The binder covers a stretch of helical surface, with its neighboring loops and strands, on a bacterial NusG-like N-terminal domain-containing protein. It is a nanobody of 120 residues, numbered sequentially rather than by an antibody convention. The effect of every sequence change is inferred from prediction, so structures and outcomes alike are computed, not measured.

Target sequence: MDKEWFVIRTKSRQENLAKEHYSRQGFSVYLPVIKKTIRHARRVSDTVRPFFPGYLFLYLAPNERDWTAISSTIGSIGPVHFGDNYPSVPSSIISNLKTLEDDKGHIANLIEYSRLQKGDKIRIMHGELEGLDGIYVELRGEDRAMILLDFLQRRVTATVPLTAIEAG

Starting nanobody: QVQLQESGGGLVQPGGSLRLSCAASGSTFGLSTLGWYRQAPGKQREQVATINIFGKEFYADSVKGRFTISRDNAKNTVYLQMNSLKPEDTAVYYCNAVRFGRAPFGEESWGQGTQVTVSS

Modelled complex:
């Protein structure tokens, strides 16, 4: 049987712990991480965080019989499943994900604007509406976002450049 | 949410060139990593070239130096320039788009494929 990628749910903030324990058991483990810039109290710092908080990937053959060991690993909740089935992740998804990594294996923070979904909270970082918080609605054209914001206690829509907003 | 359509395939002699195009529709083209994959009869689909949202290009070893991927976000189109074609490049070529949200499964779209045949 060919090996496939599977999704493992980890305990909150225990992704690295789970990765360490899976690796010691001999599993092939992938935990994608992203470099994040954090702004707090006028301070700016960079951290490395899981790209998918609460998840990691294992690469294994479906005929492996040790799903109990997978579920009981320290830091892990267990494999993602639908009923009695463990869905695999297409290798194209994993390959595309790895193309986003730099030489240190970190995904660049700039990718975050490509992950925007309807309902995501955003902040406008420059332009006429700088400093306002809003809700992402949809992409407009190639490079603009339609957002919903509260302005003077009114809910309005606005269209701004993608480069002007930050998720957050 | 991206709909993809390939074109530009055909029959070519060894050493020849072809340019594949993949036209996209939908709201997320500029937010996607784009790629070309190929599948020969009886074989698994394999990655040929990928270009991410930063414009960085990645190639399979078997095509490095011969194939070039590019994207034109204004035209919602990704291209594969194939030079120095070999019989081993014969396959159906598929366009692919992948966007990552918060869930680890990704949003993936495939085109219907275009046949490339390299024969003497």
């Amino acid at each position: 049987m060919d090996k496939e990628w599977f999704v493992i749910r980890t305990k909150s903030r225990q992704e690295n712990l789970a990765k360490e324990h899976y690796s010691r058991q001999g599993f092939s483990v992938y935990l994608p991480v992203i470099k994040k810039t954090i702004r707090h109290a006028r301070r700016v710092s960079d951290t490395v965080r899981p790209f998918f908080p609460g998840y990691l990937f294992l690469y294994l053959a479906p005929n492996e019989r040790d799903w109990t060991a997978i579920s009981s690993t320290i830091g892990s909740i267990g494999p993602v499943h639908f009923g009695d089935n463990y869905p695999s992740v297409p290798s194209s998804i994993i390959s595309n994900l790895k193309t986003l990594e730099d030489d240190k294996g970190h995904i660049a923070n700039l990718i975050e604007y490509s992950r925007l979904q309807k309902g995501d909270k955003i902040r406008i970082m420059h332009g006429e509406l700088e400093g306002l918080d809003g809700i992402y609605v949809e992409l407009r054209g190639e490079d603009r976002a339609m957002i919903l914001l509260d302005f003077l206690q009114r809910r309005v829509t606005a269209t701004v450049p993608l480069t002007a907003i930050e998720a957050g | 949410q991206v709909q993809l359509q390939e074109s530009g395939g055909g029959l070519v002699q060894p050493g020849g060139s072809l340019r594949l195009s993949c036209a996209a529709s939908g709201s997320t083209f500029g937010l996607s990593t784009l790629g070309w994959y190929r599948q020969a009869p009886g074989k698994q689909r394999e990655q040929v070239a990928t270009i991410n949202i930063f414009g960085k290009e990645f190639y399979a070893d078997s095509v490095k130096g011969r194939f070039t991927i590019s994207r034109d976000n204004a035209k919602n189109t990704v291209y594969l320039q194939m030079n120095s074609l070999k019989p081993e490049d014969t396959a159906v070529y598929y366009c692919n788009a992948v966007r990552f949200g918060r869930a680890p499964f990704g949003e993936e779209s495939w085109g219907q494929g275009t046949q490339v045949t390299v024969s003497s």

At the outset, the binder's CDR3 loop lays F100, P104 and F105 against nonpolar target side chains, while CDR1 and CDR2 meet the region from target N96 to S114. Each variant is made from, and compared with, the best design so far, called the reference.

The first variant carries F100W and P104W, and its predicted binding is far worse. In the reference, binder F100 nestles among target F51, I93, N96, L97 and L100, and binder P104 rests against target V7, F52, Y55 and F57. The variant cannot be placed reliably on the target. The tryptophans may be too bulky, or the loop may miss the rigidity of proline.

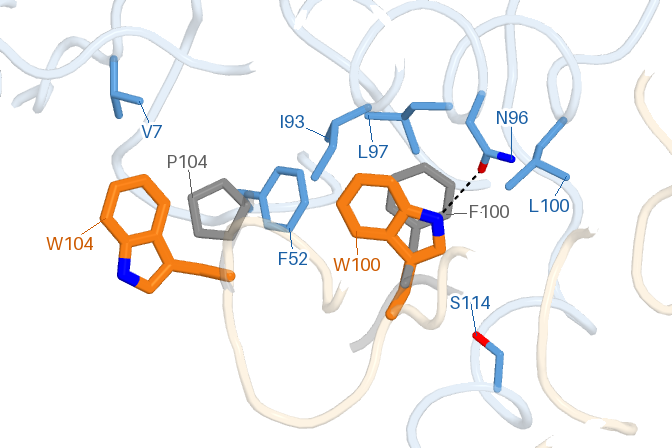
F100W and P104W, with old side chains in gray, new ones in orange and target residues, including F52, I93, L97 and L100, in blue. Each close-up shows one of several predicted models, with close polar atoms joined by dashes; only those that persist from model to model count as bonds in the text.

The affinity predicted for T33N with N52S exceeds that of the reference. In CDR1, T33 merely leans on target N96, whereas the amide of N33 hydrogen-bonds to that residue's backbone and side chain and to target T99. In CDR2, S52 gives up the bond N52 made to the T99 backbone, while binder K56 gains one to the backbone of target E101. The new polar contacts plausibly outweigh the losses, although neither substitution is tested alone. Both are carried forward.

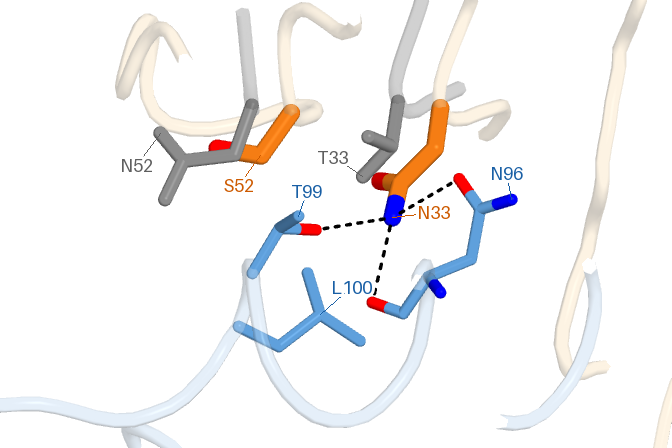
T33N and N52S beside target N96, T99 and L100.

Computationally, the binder carrying S52T, R99W and R102Y compares very unfavorably with the reference. T52 lies closer against target T99 and L100, but the whole binder shifts. Binder R99 had hydrogen-bonded to the backbone of target S114 and L116, and binder R102 had formed a salt bridge with target D120. Neither aromatic replacement finds a lasting partner, so these polar links may have helped hold CDR3 in place.

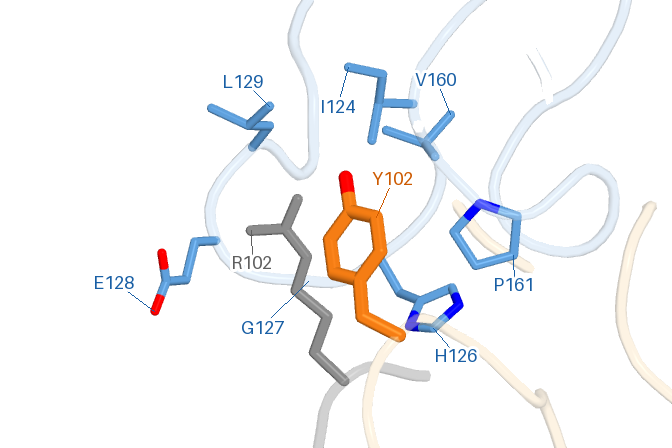
R102Y with target residues including I124, H126, E128 and V160.

As for F58W, F105L and E108L, the binder is predicted to end up binding much more weakly. W58 loses the contact F58 had with target T99. L105 only grazes target V7 and I93, where the phenylalanine ring had met V7, F52, Y55 and F57. L108 cannot reproduce the glutamate's hydrogen bond to target S92. Any of these losses could contribute.

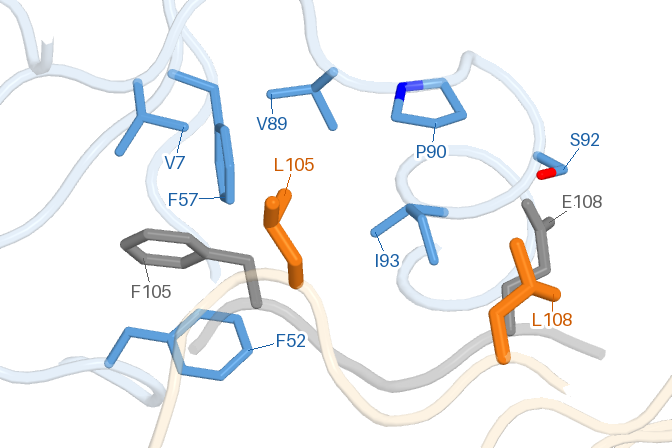
F105L and E108L near target V7, F52, F57, S92 and I93.

L31F with G101N leaves the binder's modelled hold on the target about as it was. In CDR1, L31 touches target S114, and the larger F31 also reaches Y113, L139 and L162. N101, like the glycine before it, only brushes target S114 and R115. The added contact area brings no evident benefit, and neither substitution is kept.

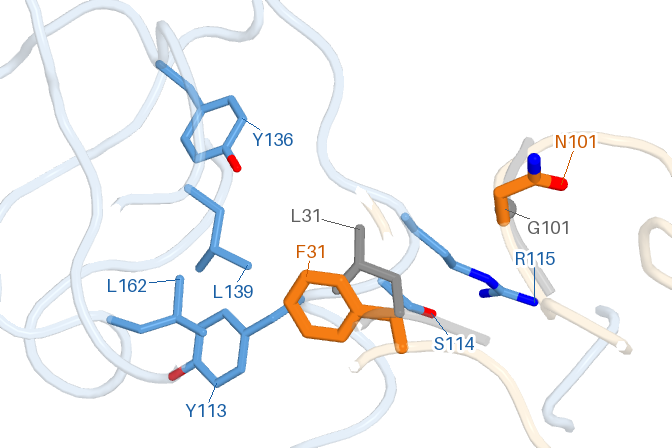
L31F and G101N with target Y113, S114, R115, L139 and L162.

The next substitutions are L31S and R99Y, and predicted binding holds steady. S31 trades leucine's contact with target S114 for a hydrogen bond to its backbone. Y99 replaces the arginine's bonds to target S114 and L116 with bonds to the R115 backbone and to Q117. This suggests that position 99 can do without a positive charge if it still hydrogen-bonds to this segment. The reference is unchanged.

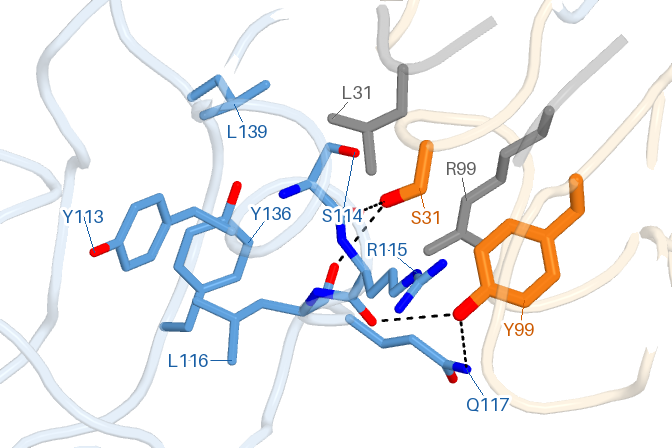
R99Y and L31S alongside target S114, R115, L116 and Q117.

The computed affinity conferred by N33Y, R99N and F100W falls far below that of the reference. No dependable arrangement of the complex emerges. The substitutions remove the amide that bonds to target N96 and T99, shorten the side chain that reaches the S114 and L116 backbone, and enlarge the ring beside L97 and L100. F100W has now appeared twice with this result, which makes it a suspect without isolating it.

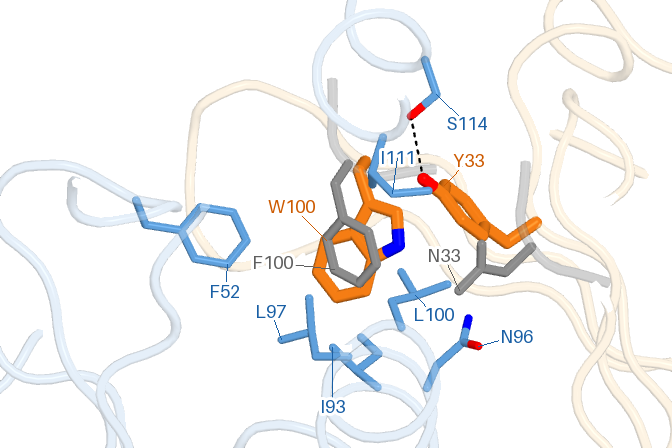
F100W and N33Y among target F52, I93, N96, L97 and L100.

In the calculations, a binder with S27F and F54N performs comparably to the reference. Position 27 stays clear of the target with either residue. In CDR2, F54 lies against target L100, A108, L110 and I111, whereas N54 just skims A108 and L110. Neighboring binder I53 picks up contact with L110, which may partly compensate. Neither substitution is adopted.

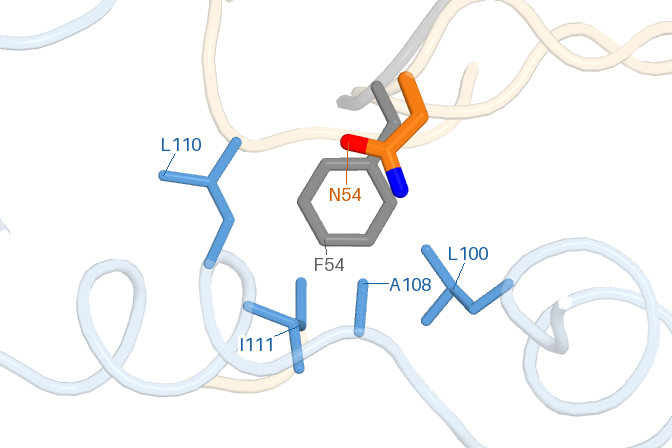
F54N next to target L100, A108, L110 and I111.

With F58V and F100D, the binder is expected to bind far less well. Binder F58 had rested on target T99, and F100 had occupied the hollow lined by target F51, F52, I93, L97 and L100. The variant has no trustworthy position on the target. Burying a carboxylate among such oily side chains is costly, so F100D is the likelier cause, though the loss of the ring at 58 may also matter.

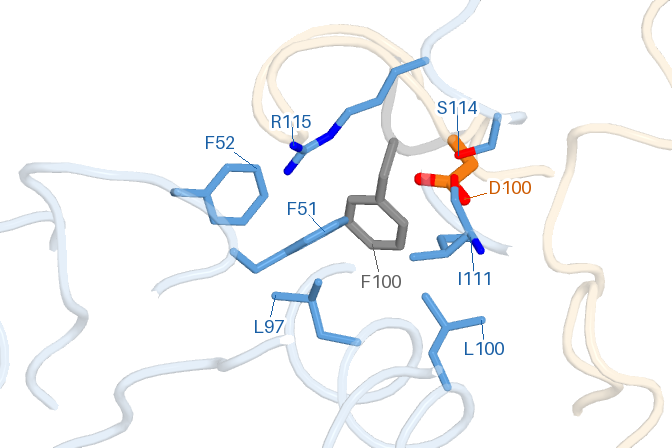
F100D, overlaid on the earlier design's pose, with target F51, F52, L97 and L100.

G101D and F105Q leave the predicted grip on the target much looser. Again the binder's placement is too uncertain for new contacts to be read. Glutamine is a poor chemical match for target V7, F52, Y55 and F57, which the F105 ring had covered. Aspartate adds a charge and restricts the backbone where glycine had passed close to target S114 and R115.

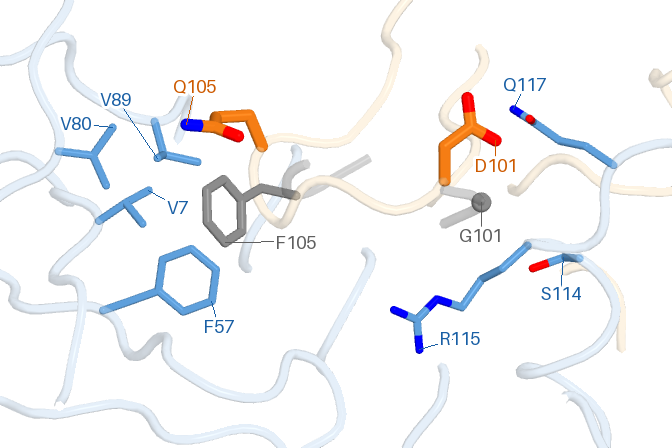
F105Q and G101D with target V7, F57, V89, S114 and R115.

The following variant carries N96Q alone, in the binder's CDR3, and predicted binding stays level. The binder's asparagine makes only faint contact with the target's own N96, while the longer glutamine hydrogen-bonds to target S92. Binder V98 and E108 meanwhile lose touch with target I93, perhaps offsetting the new bond. The asparagine is retained.

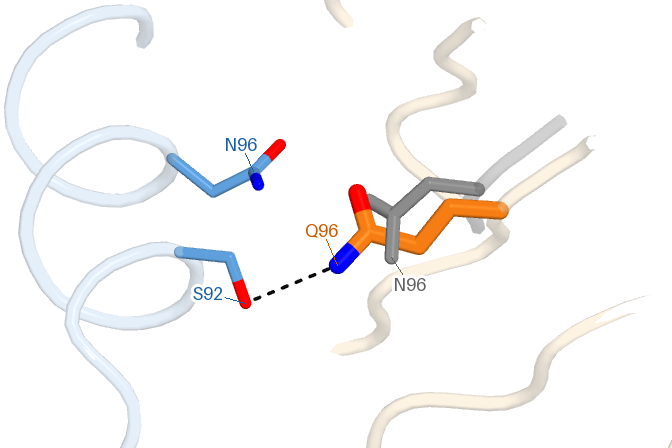
The binder's N96Q beside target S92 and N96.

The affinity computed for G106W surpasses that of the reference. Glycine at this CDR3 position has no side chain to offer, whereas tryptophan spreads its indole over target F57, V89 and I93. Elsewhere, binder W110 meets target S92 and binder R102 pairs with target E112, although N33 loses its bond to target T99. Because the substitution is made alone, the gain belongs to it, most likely through covering nonpolar surface. W106 joins the reference.

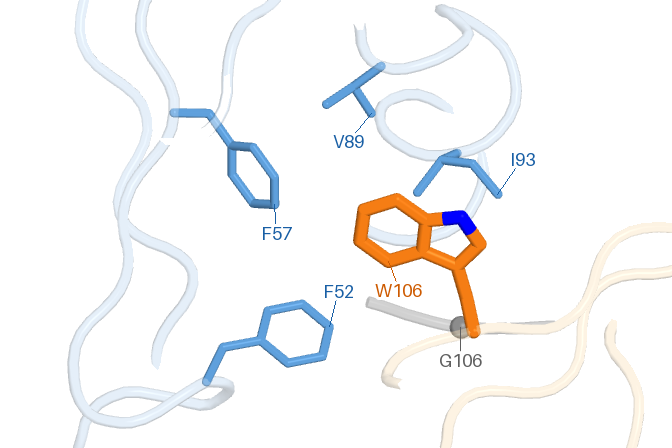
G106W with target F52, F57, V89 and I93.

By prediction, the binder carrying R102F is on a par with the reference. The arginine forms a salt bridge with target E112 but also sits near the positive charges of target K36 and R115. Phenylalanine gives up both attraction and repulsion, lying instead against target E112, R115, L116 and A167. The exchange appears to be even, and R102 stays for now.

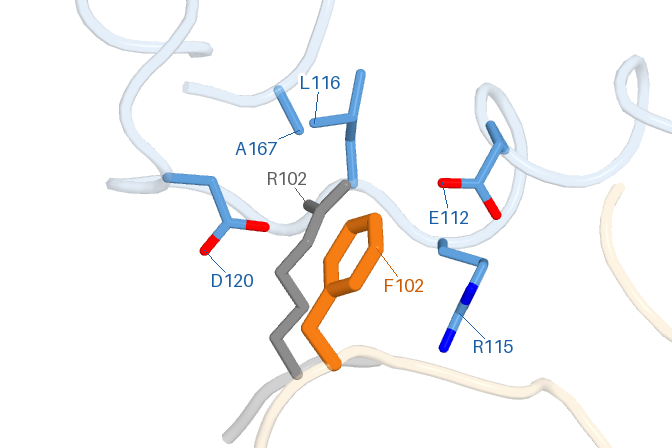
R102F among target E112, R115, L116, D120 and A167.

As for K56R, the binder is expected to bind about as well as before. Both residues hydrogen-bond from CDR2 to the backbone of target E101, and arginine adds contact with D102 and a salt bridge to D103. Exposed salt bridges compete with water and often contribute little, which may explain the result. The reference remains the same.

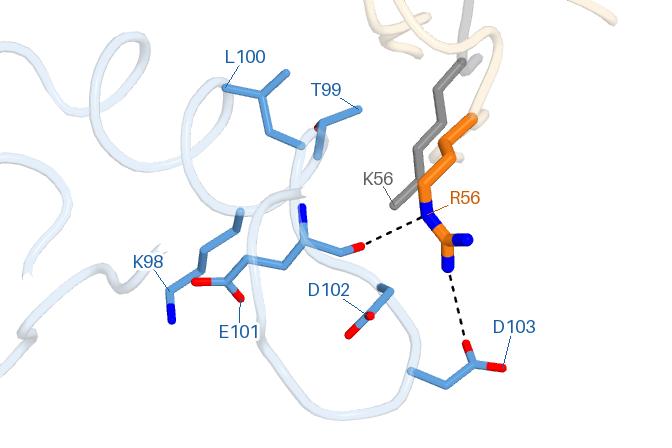
K56R along target E101, D102 and D103.

T50V with S52H leaves the computed hold on the target essentially unchanged. V50 touches target T99 as the threonine did. H52 goes beyond serine's simple contact, hydrogen-bonding to the backbone and side chain of T99 and reaching L100. However, binder N33 loses its bond to the target N96 backbone and its contact with L100, so gains and losses may cancel. The pair is not carried forward.

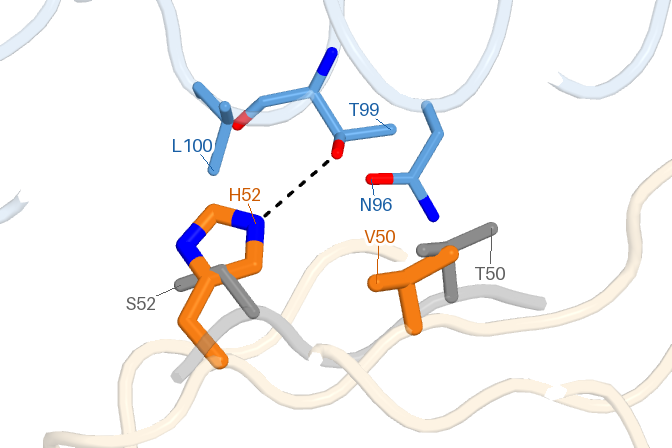
S52H and T50V facing target N96, T99 and L100.

Next come K56R, G101T and R102F together, and predicted binding improves. R56 keeps the bond to the target E101 backbone and touches D102. T101 preserves glycine's backbone hydrogen bond to target R115 and adds contact with Q117, to which the backbone of binder A103 now bonds. F102 again exchanges charged interactions for contact with target E112, R115, L116 and A167. Since K56R and R102F each made little difference alone, the gain may come from G101T or from the combination. All three enter the reference.

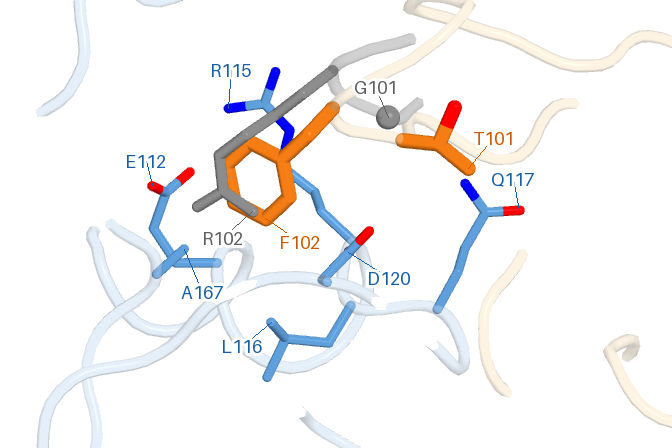
R102F and G101T with target E112, R115, L116, Q117 and A167.

The affinity predicted for L31D, T50I and F105D trails that of the reference. D31 loosens leucine's contact with target S114, while I50 reaches target S95 as well as T99. D105 scarcely meets target F52, where phenylalanine had rested against both F52 and Y55. Binder P104 moves onto those rings, perhaps softening the loss. A charge facing this aromatic patch is a plausible cause, though it is not isolated.

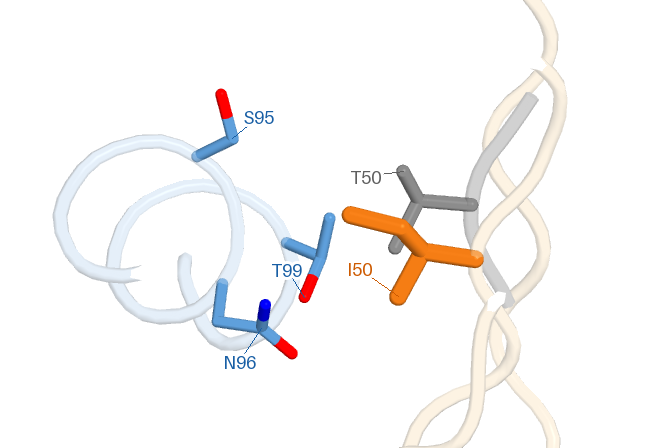
T50I beside target S95, N96 and T99.

In the model, the binder carrying T28N and E107D fares much like the reference. Position 28 has no persistent contact before or after, and shortening E107 removes only a glancing contact with target Q117. Both appear to lie outside the working interface, and neither substitution is kept.

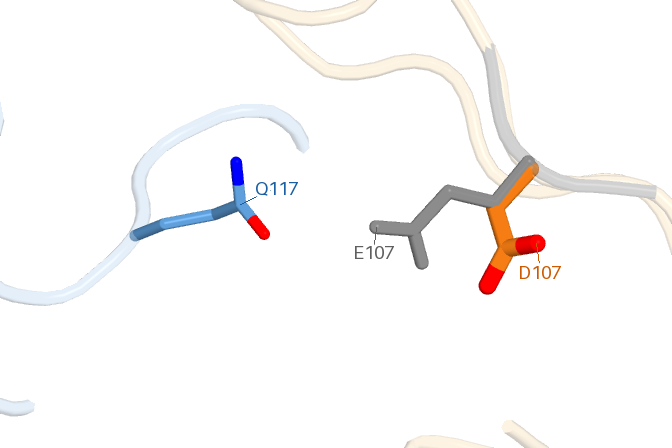
E107D near target Q117.

The best design therefore combines T33N, N52S, K56R, G101T, R102F and G106W, and it is predicted to bind far better than the starting nanobody, with a confidently modelled interface.

Final nanobody: QVQLQESGGGLVQPGGSLRLSCAASGSTFGLSNLGWYRQAPGKQREQVATISIFGREFYADSVKGRFTISRDNAKNTVYLQMNSLKPEDTAVYYCNAVRFTFAPFWEESWGQGTQVTVSS

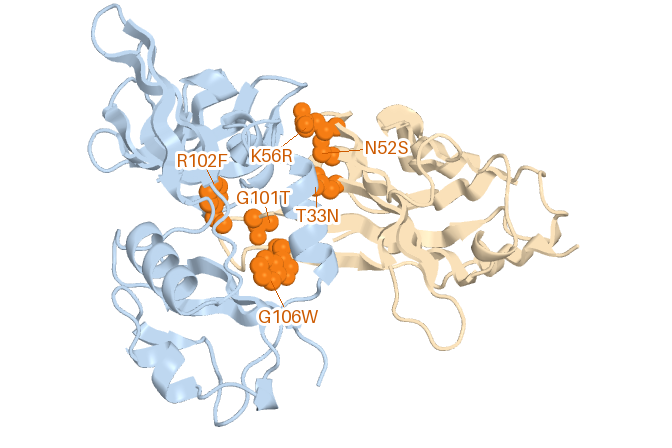
The whole final complex, with the target in pale blue, the binder in pale orange and side chains that differ from the start as orange spheres.

For this target, the predictions favor an aromatic CDR3 covering the nonpolar surface formed by target F51, F52, Y55, F57, V89, I93, L97 and L100. Tryptophan at binder position 106 is the one gain traced to a single substitution. Phenylalanine is favored at 100 and 105, since every variant replacing either fares worse, although always with other substitutions present.

Around that core, the predictions favor hydrogen bonding: binder N33 to target N96, E108 to target S92, arginine or lysine at 56 to the target E101 backbone, and arginine or tyrosine at 99 to the segment from target S114 to Q117. Threonine at 101 with phenylalanine at 102 suits that same segment. Binder positions 27, 28, 31, 54 and 107 appear more permissive, and extra contacts do not by themselves ensure better predicted binding. The changes to avoid are charged or polar side chains at 100 and 105, a bulkier ring at 100, and substitutions that remove hydrogen bonds from CDR3 without supplying new contacts.